A leucine on one helix of the target, a ProQ/FINO family protein from Providencia alcalifaciens, lies at the center of the binding site, where two strands and a helix of a 79-residue minibinder converge.

Target sequence: MSLEEAIAVLSEYSPNLFPNGQLRPMAIGTRGALFADKKEQELSISYKKIKRCLAAISHSVKYRTTIMPDAVRFDKDGQPSGVVTELDVADTLKRIQKLAK

Starting binder: SAEMRAILDKKGNLKRLKVFVNGKWYSFNAKIVPELAEFFLLLAENILKKLKESGKPDSEAGKEVKKAIEVLRKLVAAQ

The two are predicted to dock like this:
């Protein structure tokens, strides 16, 4: 699944998560919130596909470059919900380091 | 507090970038840094901003991150 496909799929069901397709840090618990929406609204997207889309986004270089200290996290409804921490940045650096052999 | 240091070769080109975050140093060779130059530049600017806020812009850490910013600025401009 491509990054562009994953953004398009999630934006169909949660248009405020990435306004205009622009990646930004997601709130902690976004997977659970999207799962709740699927269940409560009886959405046609599967739980497996939601997970695949989120994985494609979170593992992408483009998403990782949004993980800056003090960057605001946004929930699926476009509301501020937390901030990127030093621990989050360290995790991102560790993942980038694994790509650089 | 976070830090960043650019290690240069004899010609002044980036050889290695080192970043200190959450109590640990991470090292990146020059091959990967240009593809992520904007990310590292934004991170360097954030580090310098926090040093300024704590009254330490001219500390050893402040001088090192300012050097890294200059190198990263050139890498971003080359794109």
């Amino acid at each position: 699944m491509s990054l562009e496909e994953a953004i398009a799929v999630l934006s169909e069901y949660s248009p405020n998560l990435f306004p205009n397709g622009q990646l930004r840090p997601m709130a902690i618990g976004t997977r659970g919130a999207l799962f709740a929406d699927k269940k409560e609204q009886e959405l046609s997207i599967s739980y497996k596909k939601i997970k695949r889309c989120l994985a494609a986004i979170s593992h992408s270089v483009k998403y990782r470059t949004t993980i800056m200290p003090d960057a605001v996290r946004f929930d699926k409804d476009g509301q501020p919900s937390g901030v990127v921490t030093e621990l989050d940045v360290a995790d991102t650096l560790k993942r980038i380091q694994k790509l650089a052999k | 507090s976070a830090e960043m240091r650019a290690i240069l070769d004899k010609k002044g080109n980036l050889k290695r970038l080192k970043v200190f975050v959450n109590g640990k140093w991470y090292s990146f060779n020059a091959k990967i840094v240009p593809e992520l130059a904007e990310f590292f530049l934004l991170l360097a600017e954030n580090i310098l901003k926090k040093l300024k806020e704590s009254g330490k812009p001219d500390s050893e850490a402040g001088k090192e991150v300012k050097k890294a910013i200059e190198v990263l600025r050139k890498l971003v401009a080359a794109q």

That leucine is the target's Leu93. Below, residues numbered 50 or lower belong to the binder, and higher numbers to the target. All structures and effects are computed predictions and may not reflect real binding. Each trial modifies the current lead, initially the starting binder.

## Trial 1: Y26L, F28E, L43Y

After Y26L, F28E and L43Y, is the binder predicted to attach better? No, far less well. On the binder's strand, Leu26 keeps only Leu93 of the tyrosine's three partners, and Glu28 gives up the phenylalanine's packing on Leu93 and Ile96. On its helix, Tyr43 trades Pro69 for Met68, and the pose shifts. Lost nonpolar contact is a plausible cause, but no single mutation can be blamed.

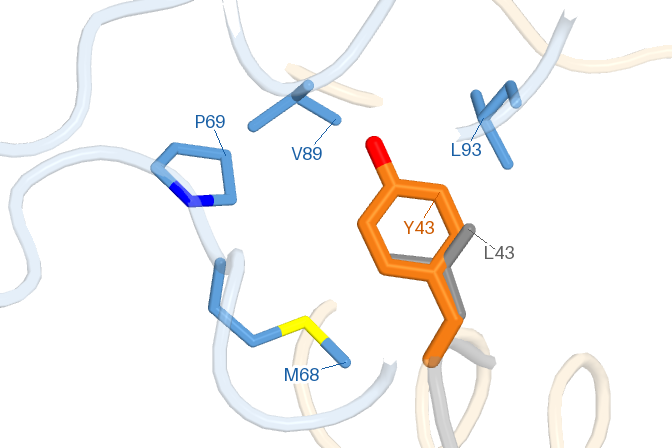
L43Y near Met68, Pro69, Val89 and Leu93, with the old binder laid onto the new pose (old side chain gray, new orange, target residues blue). Each close-up shows one of several predicted models, with close polar atoms joined by dashes; a bond that most other predictions lack is treated as absent in the text.

## Trial 2: L43R

If we introduce L43R alone, should we expect improvement? No, expect a steep decline. Leu43 rests against the target's Pro69 and Val89, whereas arginine reaches only Met68, and the binder's Asn46 also loses Pro69. A long, charged side chain probably suits this nonpolar patch poorly.

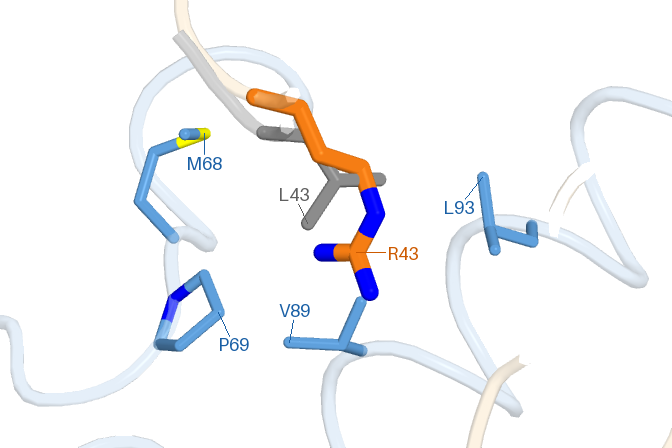
L43R beside the target's Met68, Pro69, Val89 and Leu93.

## Trial 3: Y26Q

Would Y26Q tighten or loosen the predicted grip? Neither, likely. Tyrosine packs against Ala90, Leu93 and Lys94. Glutamine keeps Leu93 and hydrogen-bonds to Gln97 and the backbone of Ala90, perhaps offsetting the lost packing. The current lead keeps Tyr26.

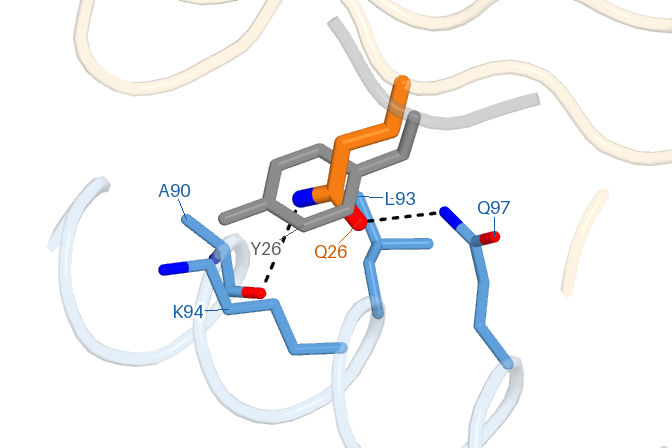
Y26Q beside the target's Ala90, Leu93, Lys94 and Gln97.

## Trial 4: V21W

Does the binder attach better after V21W? Yes, it is predicted to. On the neighboring strand, Trp21 retains valine's contacts with Glu86, Val89, Ala90 and Leu93, reaches Pro69, and hydrogen-bonds to the backbone of Glu86. The large ring and its NH donor seem to outweigh contacts lost by Val19 and Tyr26. This design becomes the current lead.

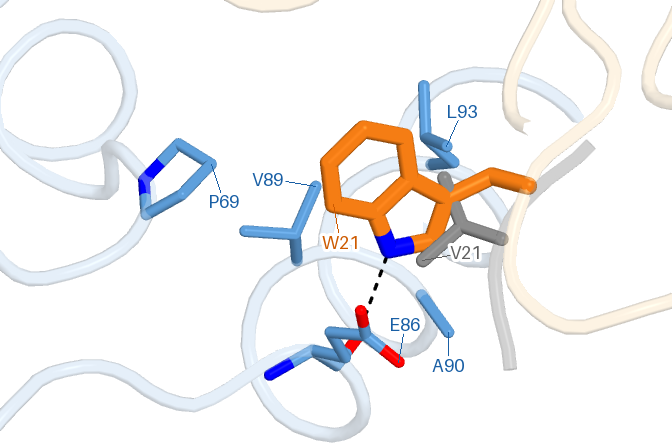
V21W beside the target's Pro69, Glu86, Val89, Ala90 and Leu93.

## Trial 5: Y26T, F39M, K50P

Should we expect improvement from Y26T, F39M and K50P? No, expect a large decline. Thr26 touches only Gln97. Met39 loses phenylalanine's contacts with Arg64, Thr92 and Leu93, and Pro50 removes the salt bridge to Asp70. Proline may also disturb the binder's helix, but these effects cannot be separated.

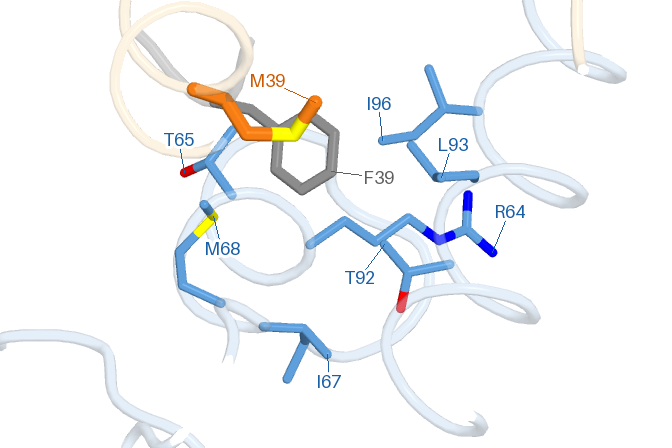
F39M beside the target's Arg64, Thr65, Met68, Thr92, Leu93 and Ile96.

## Trial 6: L43E

Would L43E tighten or loosen the predicted grip? Loosen it. In the current lead, Leu43 nestles against Met68, Pro69 and Leu93, while glutamate only grazes the patch. Its charge presumably finds little compensation among these nonpolar residues.

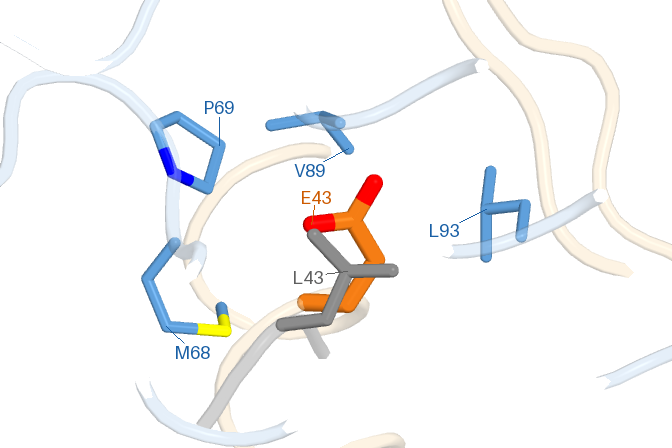
L43E beside the target's Met68, Pro69, Val89 and Leu93.

## Trial 7: W21N

After W21N, is the binder predicted to attach better? No, less well. Asparagine preserves the hydrogen bond to the backbone of Glu86 and still meets Val89 and Leu93, but no longer packs on Pro69, Glu86 or Ala90. This suggests that tryptophan's broad surface matters beyond its hydrogen bond.

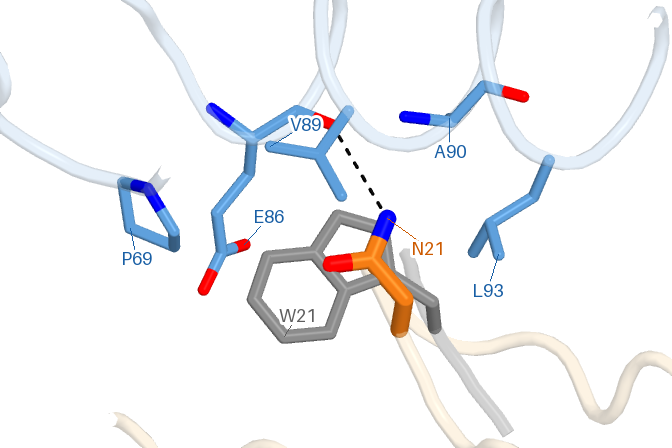
W21N beside the target's Pro69, Glu86, Val89, Ala90 and Leu93.

## Trial 8: L42K

If we introduce L42K, should the binder improve? No, expect no meaningful change. Lysine keeps leucine's contact with Met68 and adds Thr65. Its hydrocarbon stem may stand in for leucine while the charged tip stays in water. Leu42 remains in the current lead.

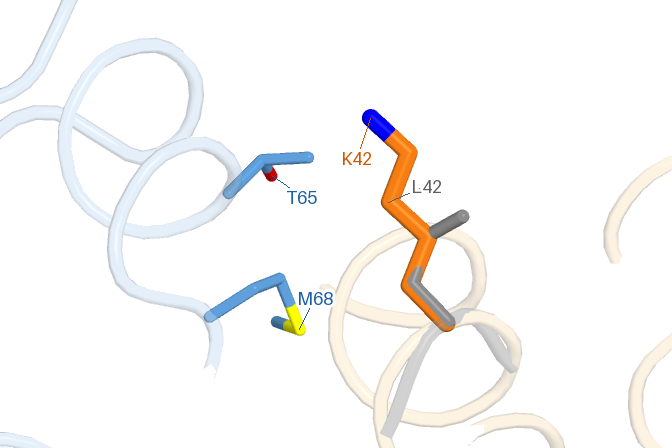
L42K beside the target's Thr65 and Met68.

## Trial 9: L43W

Would L43W tighten or loosen the predicted grip? Loosen it. Tryptophan keeps leucine's partners and adds Val89, but farther along the binder's helix, Leu36 loses Val61, Glu38 loses Thr65 and Phe39 loses Arg64. The bulky ring may keep the helix from settling, so nonpolar character alone seems insufficient here.

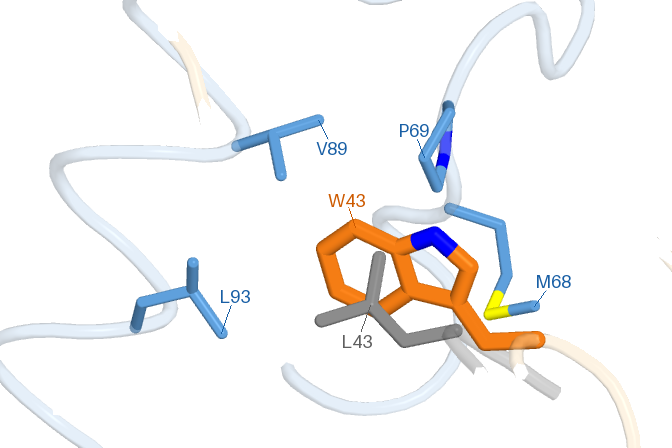
L43W beside the target's Met68, Pro69, Val89 and Leu93.

## Trial 10: E35S

Does the binder attach better after E35S? No, it is predicted to attach about as before. Glutamate and serine both merely brush Val61, so this helix position probably contributes little. The mutation is not kept.

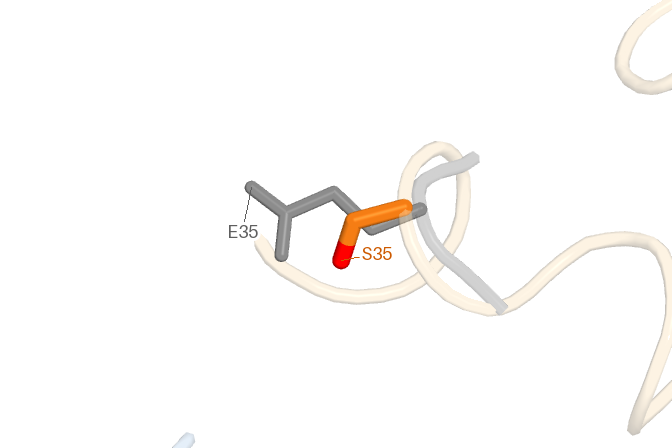
E35S, with no target residue close enough to be drawn.

## Trial 11: Y26F, I32R, F39M

Should we expect improvement from Y26F, I32R and F39M? No, expect a decline. Phe26 keeps tyrosine's contacts and adds Ala90, and Arg32 meets Ala100 as isoleucine does. Met39, however, holds only Thr65 and Ile96, and the salt bridge between Lys50 and Asp70 disappears. Losing the ring at 39 is a reasonable suspect, though that mutation is not isolated.

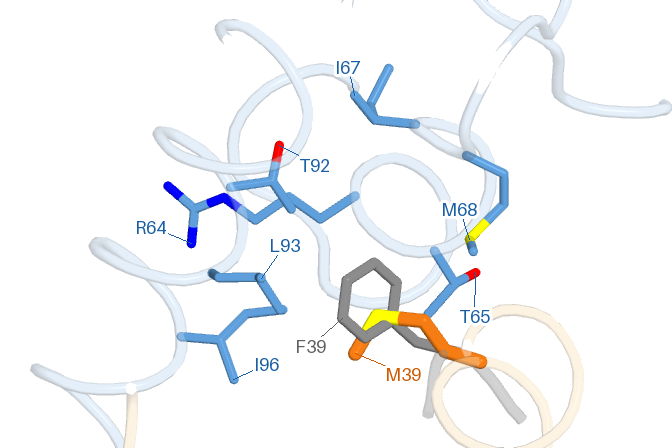
F39M beside the target's Arg64, Thr65, Met68, Thr92, Leu93 and Ile96.

## Trial 12: F28Y, L36Y, E38L

Would F28Y, L36Y and E38L tighten or loosen the predicted grip? Tighten it greatly. Tyr28 preserves phenylalanine's packing on Leu93, Ile96 and Gln97 and adds a hydrogen bond to the backbone of Leu93. Tyr36 keeps Val61 and Ile96, extends to Leu99 and Arg64, and hydrogen-bonds to that arginine. Leu38 lies against Thr65 as glutamate does, without the charge.

Tyrosine may suit these spots because its ring covers nonpolar surface while its hydroxyl finds a polar partner, but the credit belongs to the set. All three mutations join Trp21 in the current lead.

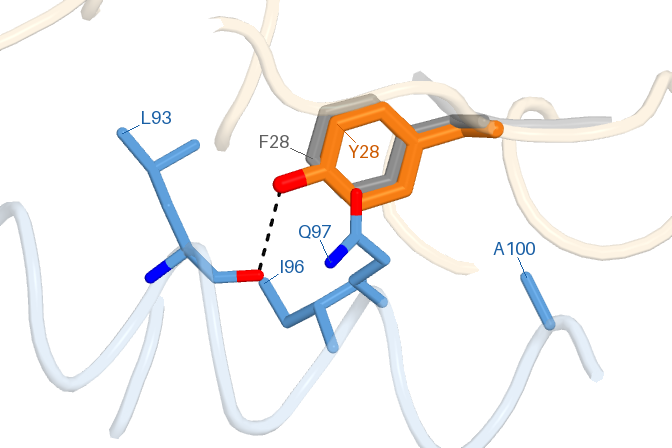
F28Y beside the target's Leu93, Ile96, Gln97 and Ala100.

## Trial 13: Y26K, I32F, L43D

After Y26K, I32F and L43D, is the binder predicted to attach better? No, far less well. The complex cannot be placed reliably, so the new contacts are unknown. Aspartate replaces a leucine that packs against Met68, Pro69, Val89 and Leu93, and the earlier charged replacements make it a suspect, although the other mutations may contribute.

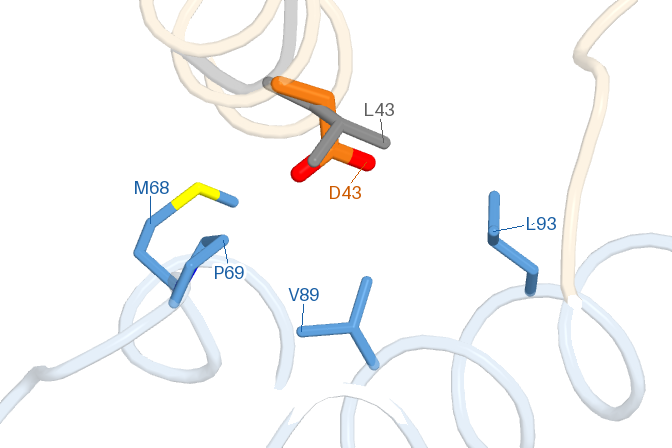
L43D near Met68, Pro69, Val89 and Leu93, with the variant laid onto the earlier design's pose.

## Trial 14: Y26T

If we introduce Y26T alone, should the binder improve? No, expect little change. Threonine keeps Gln97 but loses Leu93 and Lys94. Ser27 also loses its backbone hydrogen bond to Gln97, while Phe39 regains Arg64. As with glutamine, the ring at 26 appears dispensable, which points toward the other mutations in trial 5, though that involved an earlier lead. Tyr26 stays.

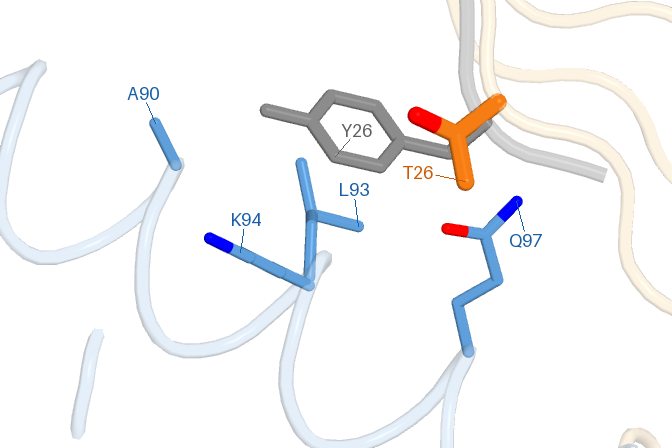
Y26T beside the target's Ala90, Leu93, Lys94 and Gln97.

## Trial 15: E35P, L42F, K50N

Would E35P, L42F and K50N tighten or loosen the predicted grip? Probably neither. Pro35 skims Val61 as glutamate does, and Phe42 adds Thr65 to Met68. Asn50 makes no lasting contact, but Lys50 is only marginally touching Asp70 in this lead, so there may be little to lose. None is carried forward.

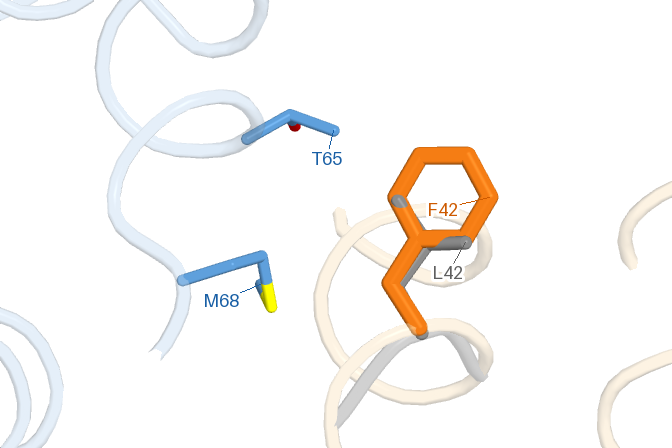
L42F beside the target's Thr65 and Met68.

## Trial 16: I32T

Does the binder attach better after I32T? No, about as before, according to the prediction. Isoleucine packs against Ala100, whereas threonine lightly touches Ile96, Leu99 and Ala100. That small contact seems to matter little, and Ile32 stays.

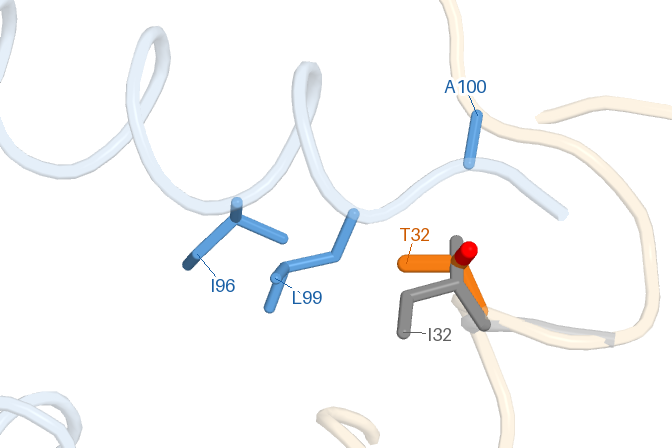
I32T beside the target's Ile96, Leu99 and Ala100.

## What the target wants

The best design comes from trial 12 and carries V21W, F28Y, L36Y and E38L. It is predicted to bind far better than the starting binder, with a confidently modelled interface.

Final binder: SAEMRAILDKKGNLKRLKVFWNGKWYSYNAKIVPEYALFFLLLAENILKKLKESGKPDSEAGKEVKKAIEVLRKLVAAQ

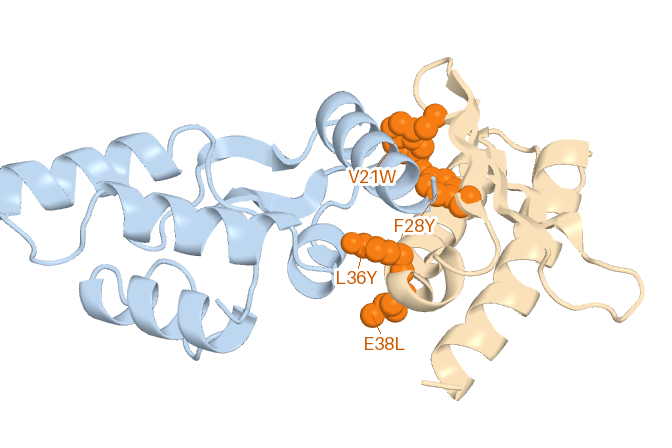
The final complex, with the target pale blue, the binder pale orange and side chains that differ from the start as orange spheres.

The predictions favor broad coverage of the target's nonpolar surface around Met68, Pro69, Val89, Leu93 and Ile96. At binder position 21, they prefer tryptophan to smaller valine or asparagine. At 43, they prefer compact, nonpolar leucine. Phenylalanine is the safer choice at 39, although methionine is tested only alongside other mutations. Tyrosines at 28 and 36, which both pack and hydrogen-bond, are favored as a set with Leu38.

Positions 26, 32, 35 and 42 tolerate the single mutations tried, and Lys50 appears dispensable in the final design. The changes to avoid, by these predictions, are adding charge or bulk at 43, shrinking Trp21, and combinations that remove an aromatic ring from 28 or 39.